# Replacements in an antibody Fv against the BAZ1A bromodomain

The site on the bromodomain of BAZ1A (UniProt Q9NRL2) posed a problem of mixed chemistry. Built mostly from loops, it set hydrophobic side chains among acids, lysines and exposed backbone. A binder had to cover the nonpolar patches without stripping water from polar groups and leaving them unpaired.

Target sequence: GGVHELSAFEQLVVELVRHDDSWPFLKLVSKIQVPDYYDIIKKPIALNIIREKVNKCEYKLASEFIDDIELMFSNCFEYNPRNTSEAKAGTRLQAFFHIQAQKL

Starting Fv: VH: QVQLVESGGGVVQPGRSLRLSCAASGFTFSSYAMYWVRQAPGKGLEWVAVISYSGKDKYSVDSVKGRFTISRDNSKNTLFLQMNSLRAEDTAVYYCARKPSYSRATYFDPWGQGTTVTVSS VL: QSVLTQPPSVSAAPGQKVTISCSGSSSNIGNEFVSWYQQLPGTAPKLLIYENNKRPSGIPDRFSGSKSGTSTTLGITGLQTGDEADYYCATWDDSLDAYVFGGGTKLTVL

Here is the predicted structure of the unmutated complex.
Amino acid sequence: GGVHELSAFEQLVVELVRHDDSWPFLKLVSKIQVPDYYDIIKKPIALNIIREKVNKCEYKLASEFIDDIELMFSNCFEYNPRNTSEAKAGTRLQAFFHIQAQKL
Amino acid sequence: QVQLVESGGGVVQPGRSLRLSCAASGFTFSSYAMYWVRQAPGKGLEWVAVISYSGKDKYSVDSVKGRFTISRDNSKNTLFLQMNSLRAEDTAVYYCARKPSYSRATYFDPWGQGTTVTVSS
Amino acid sequence: QSVLTQPPSVSAAPGQKVTISCSGSSSNIGNEFVSWYQQLPGTAPKLLIYENNKRPSGIPDRFSGSKSGTSTTLGITGLQTGDEADYYCATWDDSLDAYVFGGGTKLTVL
């Protein structure tokens, strides 16, 4: 994407990071904190990595950016049962993301 | 009833080895990450090691890294701590503990009763 | 010195309320779930509170947990002599990449 698309991606990522429910998604899950996480999740991703990819202009299409954000939520729901605090935070943050993404 | 029972503690001289065991019952052992936590006499609790449910991923804290190795045998519902090159500061009660959560929230329930390791000349 | 700071001791009379504080930082309590453990004399620790304020089955509601900023508090109401124990807060510390316990608080019921 162009300069406007990259600026929009950065602004959207900032909005996600500032959201109260961003806490499960800020950094990659620690292998030591959750030792079985990477046995289950094969394509790990987090907001800090997505933000770095935006800053380095690694997204060529808006769909690639959206796919990484959706992968982040998909990983959360795959690893965490629906009644966990992580899954509930993911549900709320994903709903917020869908609203913000309509502005792209 | 969910239960963890440690064994293998004892009195040993510095530089020697011990192997602790923790027998699990009342739950599907192979579904849970397992931990060792120790408590020196009159002191607080200190996390020692963790092993993933499958046993593929394991970690020991820096103070014991290279000397202690956590392992598990899921077919026998048993957790192990191999302790080599023991030092006086390793003297403690050693507890095994289960992480009942599949989420990133780490807390332990249940704990075993503990087994005492004393390292002295 | 533990990265989680607890008072070394607290005391109160039977029937009264006590709170036990635990202070940390943004690398631990501020962004991670807190748990609390009770250790009765000569016994193993027992889980009292998980995920900041949840009680496992069998823990009475006179035990409560709360978290604000980088601090967490265990509350115990209706104190009983059987509550005399050491109490530990615990959480993950992201900068140390380690699970950490507070230094413990000895509760005396007088």

All structures and binding outcomes here were computed, with no measurement behind them. H: and L: mark the binder's heavy and light chains, and residues without a prefix belong to the target. Numbering is sequential along each chain and follows no antibody scheme.

Design 1. I'd call asparagine in place of H:Tyr53, together with leucine in place of L:Trp92, neutral for predicted binding. In CDR-H2, the tyrosine had rested against Asp36, which the smaller asparagine only grazed. In CDR-L3, leucine kept the tryptophan's contacts with Ile32 and Gln33. Elsewhere, new contacts formed with Ile32 and Pro35, while H:Asp57 lost its salt bridge to Lys31 and L:Glu51 its hydrogen bond to Ser85. Gains and losses may have cancelled. The starting Fv remained the running best.

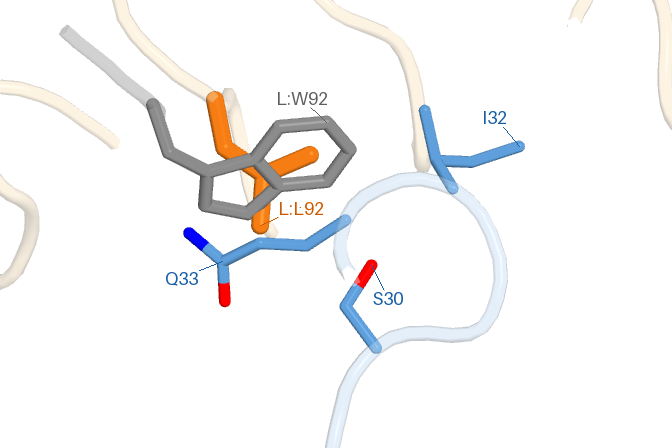
Leucine (orange) in place of L:Trp92 (gray), with the target's Ser30, Ile32 and Gln33 in blue. These views use one predicted model apiece and draw its polar contacts as dashes; the text goes by what most predictions agree on, which may be fewer bonds.

Design 2. Between the running best and a variant with histidine in place of H:Tyr35 and leucine in place of H:Ser101, the better predicted binder was the variant. In CDR-H1, the tyrosine had brushed Gln33 and Pro35, whereas histidine made no lasting contact. In CDR-H3, leucine just reached Asp36, Tyr79 and Pro81, where serine had engaged nothing steadily. L:Tyr99 gained packing and a hydrogen bond at Gln33, and H:Arg104 settled against Glu86, although H:Tyr102 lost its backbone bond to Tyr79. The benefit may have come through these neighbours, and neither replacement could be credited alone. Both were carried forward.

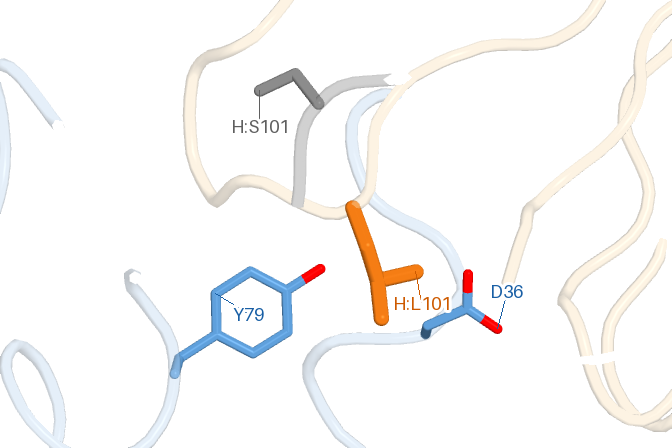
Leucine in place of H:Ser101 near the target's Asp36 and Tyr79, with the old binder overlaid on the new pose.

Design 3. Introducing glutamate in place of H:Tyr59 gave a decline in predicted binding. This CDR-H2 ring had lain across Lys31, Ile32 and Pro35, and glutamate kept only Ile32. The light chain also lost contacts with Gln33, while other CDR-H2 residues gained some with Asp36 and Ile40. A carboxylate is costly to dehydrate, so I inferred that it suited this largely nonpolar patch poorly. The tyrosine stayed.

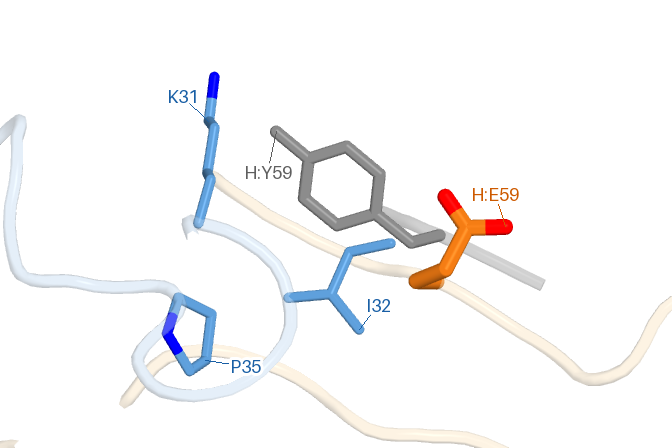
Glutamate in place of H:Tyr59, with the target's Lys31, Ile32 and Pro35.

Design 4. Versus the running best, the design with serine in place of H:Leu101 and threonine in place of L:Asn52 was predicted to bind slightly better. The restored serine skimmed Tyr79 and Pro81 much as leucine had, but no longer reached Asp36. Neither asparagine nor threonine at the CDR-L2 position held on to the target. The only added contact was between L:Trp92 and Ser30, too little to explain the result with confidence. Both replacements were kept.

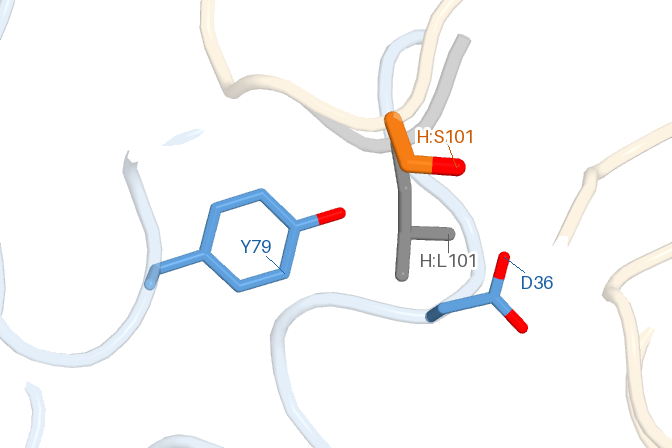
Serine in place of H:Leu101, with the target's Asp36 and Tyr79.

Design 5. I'd call the combination of valine in place of H:Asp57, isoleucine in place of H:Tyr102 and phenylalanine in place of L:Trp92 a loser for predicted binding. Valine met Pro35 and removed a negative charge close to Asp39, but gave up the salt bridge to Lys31. Isoleucine traded the tyrosine's contacts with Thr84 and Glu86 for Tyr79 and Pro81, including a backbone hydrogen bond to Tyr79. Phenylalanine kept the tryptophan's partners. H:Arg104 gained contacts, while H:Ser103 lost its packing against Tyr79 and its backbone bond to Asn80. The missing salt bridge or the rearranged CDR-H3 contacts could have been responsible. None of the replacements was retained.

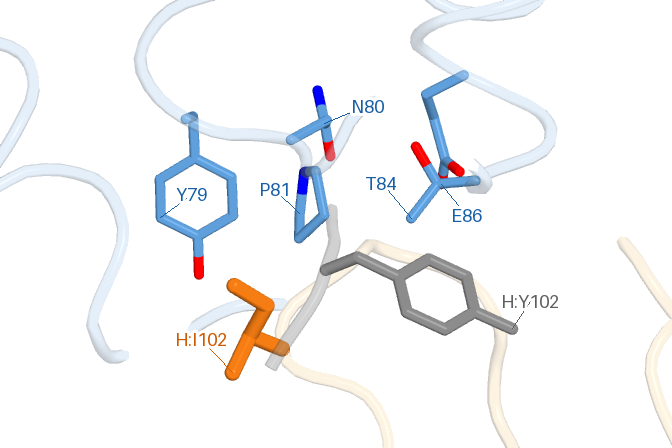
Isoleucine in place of H:Tyr102, with the target's Tyr79, Asn80, Pro81, Thr84 and Glu86.

Design 6. Of the running best and a variant with alanine in place of L:Ser35 and asparagine in place of L:Thr52, neither was the better predicted binder. These positions, in CDR-L1 and CDR-L2, made no stable contact with the target before or after, and the other contacts were unchanged. The running best stood.

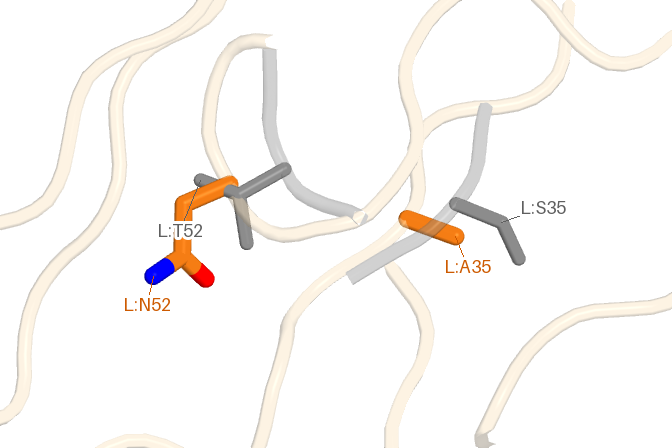
Alanine in place of L:Ser35 and asparagine in place of L:Thr52, with no target residue near enough to draw.

Design 7. Putting histidine in place of L:Glu32 brought an improvement in computed binding. The CDR-L1 glutamate had formed a salt bridge with Lys27 and a hydrogen bond with Gln33, whereas histidine only brushed Gln33. The contacts therefore did not explain the gain. One possibility was that the glutamate's polar bonds had not repaid the cost of partly dehydrating its charge. As the sole change, histidine earned the credit and joined the running best.

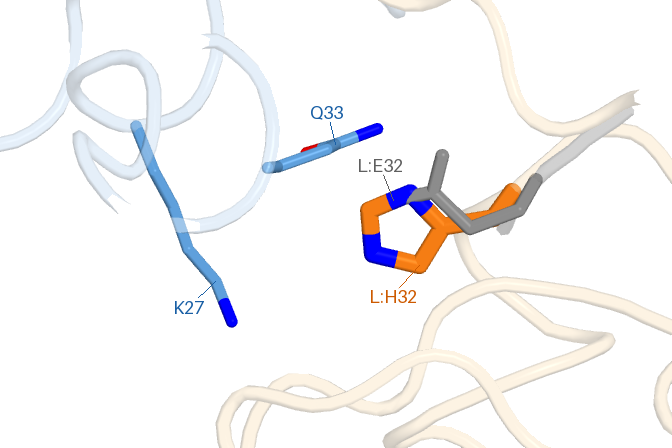
Histidine in place of L:Glu32, with the target's Lys27 and Gln33.

Design 8. Compared with the running best, the design with tryptophan in place of H:Tyr107 was expected to bind about equally well. Neither aromatic side chain at this CDR-H3 position engaged the target steadily, so the larger ring apparently had nothing to add. H:Lys99 lost a hydrogen bond to the Gln33 backbone without evident cost. The tyrosine was retained.

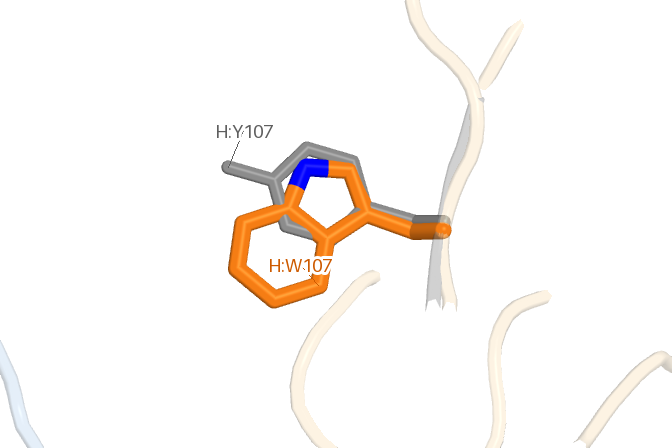
Tryptophan in place of H:Tyr107, with no target residue close enough to show.

Design 9. I'd call alanine in place of L:Ser35 with asparagine in place of L:Thr52, now in the presence of L:His32, neutral for modelled binding. Again neither position had a lasting target contact. L:Phe33 gained packing against Ser85, while contacts lapsed between H:Trp47 and Ile32, H:Lys99 and Gln33, and L:Asp97 and Ser30. These indirect shifts seemed to matter little overall, and the pair was not adopted.

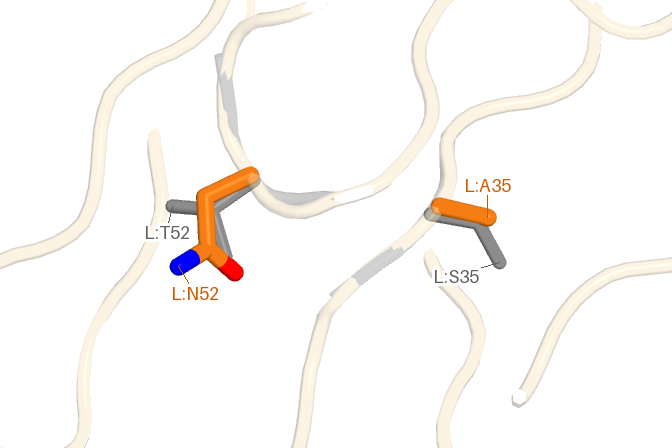
Alanine in place of L:Ser35 and asparagine in place of L:Thr52, with the target too distant to appear.

Design 10. Between the running best and a variant with only alanine in place of L:Ser35, the prediction favored neither. Removing the hydroxyl cost no direct contact, and alanine made none. Elsewhere, contacts appeared with Tyr79, Lys31 and Lys27, while others disappeared at Asp39, Pro35 and Gln33. Together with designs 6 and 9, this suggested that the choice between L:Thr52 and asparagine also mattered little. The serine stayed.

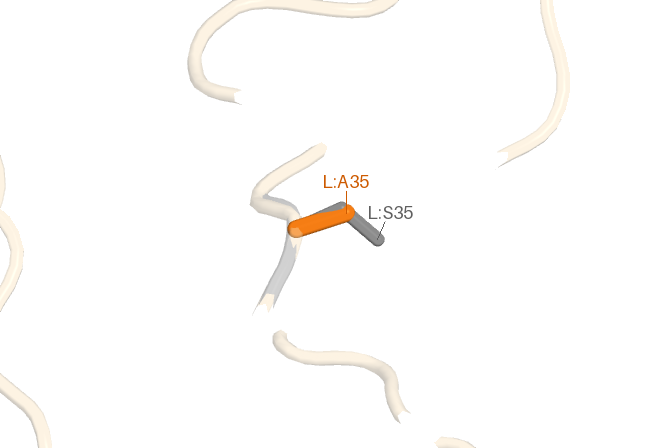
Alanine in place of L:Ser35, with no target residue within drawing range.

Design 11. Introducing glutamate in place of H:Asp57, glutamate in place of L:His32 and asparagine in place of L:Thr52 gave a slight decline in predicted binding. Lengthening the CDR-H2 acid left its charge close to Asp39. L:Glu32, like the histidine, merely grazed Gln33 and did not recover its earlier salt bridge, while L:Asn52 had no steady partner. The contacts offered no explanation, though design 7 made the return of L:Glu32 a plausible cause. The running best was unchanged.

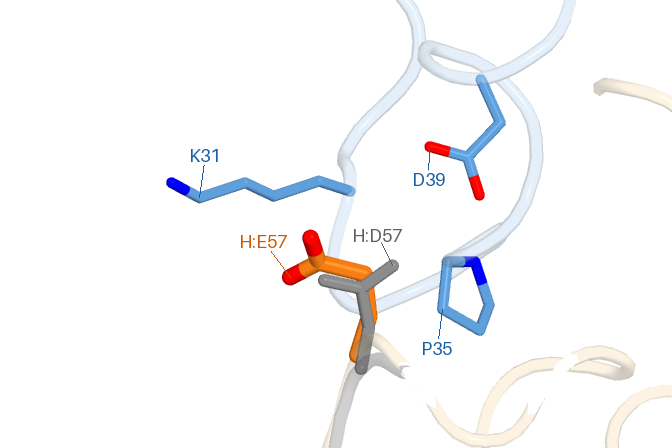
Glutamate in place of H:Asp57, with the target's Lys31, Pro35 and Asp39.

Design 12. Versus the running best, the design with isoleucine in place of H:Tyr59 and histidine in place of H:Arg104 was modelled as binding slightly better. Isoleucine kept Ile32 and let go of Lys31 and Pro35, just as glutamate had in design 3. This hinted that nonpolar character mattered more there than reach. In CDR-H3, histidine preserved the arginine's packing against Trp23, Pro24 and Glu86, its hydrogen bond to the Pro24 backbone and its backbone bond with Glu86. It lost Val29 and the Lys27 backbone, and H:Lys99 lost its bond to Gln33. A compact ring may have filled this spot at a lower dehydration cost, but neither replacement was tested alone. Both were carried forward.

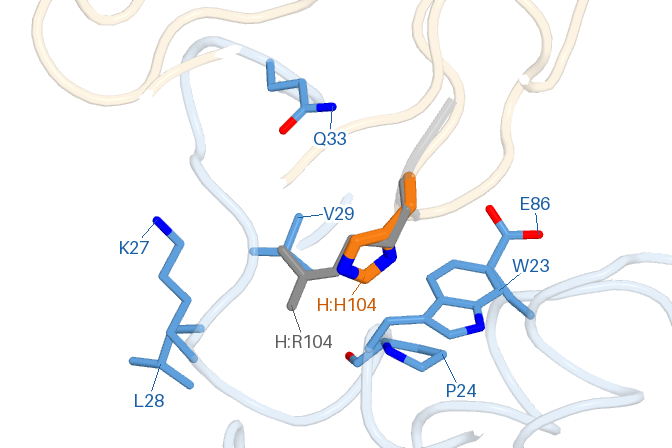
Histidine in place of H:Arg104, with target residues including Trp23, Pro24, Lys27, Val29 and Glu86.

Design 13. I'd call threonine in place of L:Lys54 neutral for predicted binding. The CDR-L2 lysine had donated a hydrogen bond to Ser85, and the shorter threonine made no stable contact. H:Tyr53 gained Ile40, while contacts with Pro35, Gln33 and Lys27 were lost elsewhere. The Ser85 bond appeared dispensable, perhaps because water could replace it. The lysine remained.

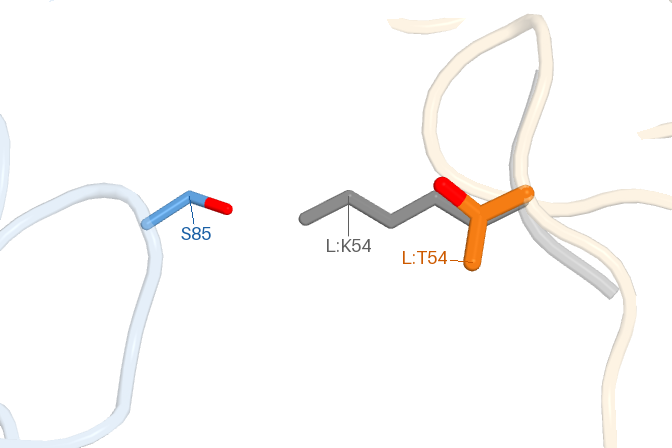
Threonine in place of L:Lys54, with the target's Ser85.

Design 14. Of the running best and a variant with histidine in place of H:Ala33, proline in place of H:Tyr102 and lysine in place of H:His104, the better predicted binder was the running best, by a wide margin. In CDR-H1, histidine kept the alanine's contact with Pro35 and added packing and a hydrogen bond at Asp36. Proline kept Pro81, lost Thr84 and gained a backbone bond to Tyr79. Lysine held Glu86 but left Trp23 and Pro24 for Gln33 and Val34. H:Ser103 also came away from Tyr37, and CDR-H2 both gained and lost contacts. Uncovering Trp23 and Pro24, constraining the loop with proline or crowding Pro35 could each have contributed. The variant was dropped.

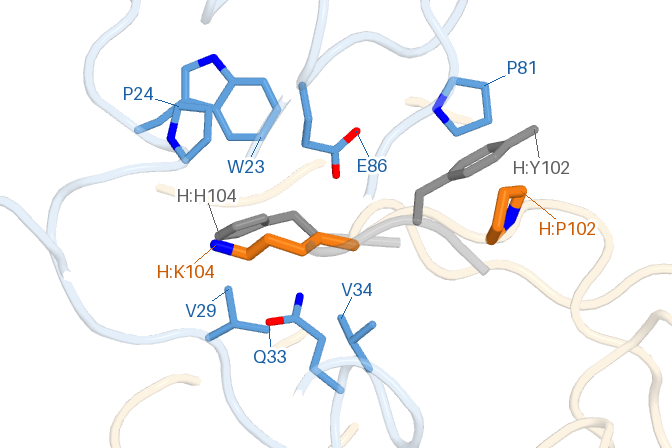
Lysine in place of H:His104 and proline in place of H:Tyr102, with target residues including Trp23, Pro24, Gln33, Val34, Pro81 and Glu86.

The overall best was design 12, which had a confidently modelled interface and was predicted to bind far better than the starting Fv. It differed from the start by H:His35, H:Ile59, H:His104, L:His32 and L:Thr52.

Final Fv: VH: QVQLVESGGGVVQPGRSLRLSCAASGFTFSSYAMHWVRQAPGKGLEWVAVISYSGKDKISVDSVKGRFTISRDNSKNTLFLQMNSLRAEDTAVYYCARKPSYSHATYFDPWGQGTTVTVSS VL: QSVLTQPPSVSAAPGQKVTISCSGSSSNIGNHFVSWYQQLPGTAPKLLIYETNKRPSGIPDRFSGSKSGTSTTLGITGLQTGDEADYYCATWDDSLDAYVFGGGTKLTVL

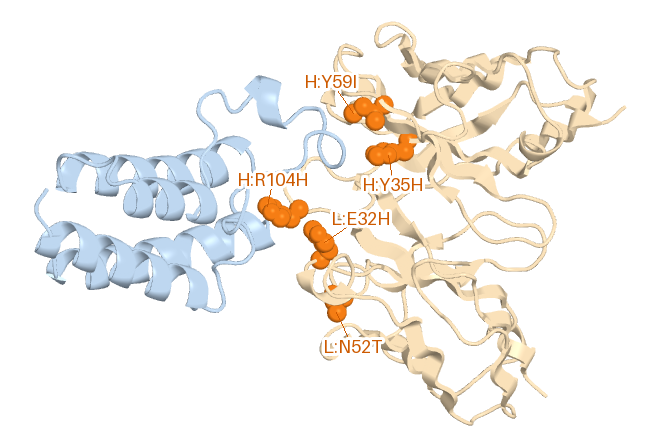
The whole final complex, with the target pale blue, the binder pale orange and the side chains that differ from the start as orange spheres.

The predictions favored nonpolar cover for the target loop bearing Ile32 and Pro35. H:Trp47, H:Ile59 and L:Trp92 met Ile32, while the small H:Ala33, H:Val50 and H:Ser52 lay against Pro35. Polar partners surrounded them: L:Tyr99 and the H:Ala105 backbone bonded to Gln33, and H:Lys56, H:Asp57 and L:Asp94 paired with Asp39, Lys31 and Lys27, respectively. In CDR-H3, the favored designs kept the ring of H:Tyr102 against Thr84 and the small, polar H:Ser103 bonded to Asn80. They also had H:His104 or H:Arg104, each able to cover Trp23 and Pro24 while bonding to the target backbone. Many of these roles rested on modelled contacts alone.

The clearest predicted preferences, each from a single replacement, were against glutamate at H:59 beside Ile32 and for histidine over glutamate at L:32. Combinations that removed H:Tyr102 along with either the Lys31 salt bridge or the CDR-H3 cover on Trp23 and Pro24 were also disfavored, and the changes tried at L:35, L:54 and H:107 offered no predicted gain. Overall, the predictions favored keeping the hydrophobic patches covered, and an extra hydrogen bond or salt bridge did not reliably signal a better design.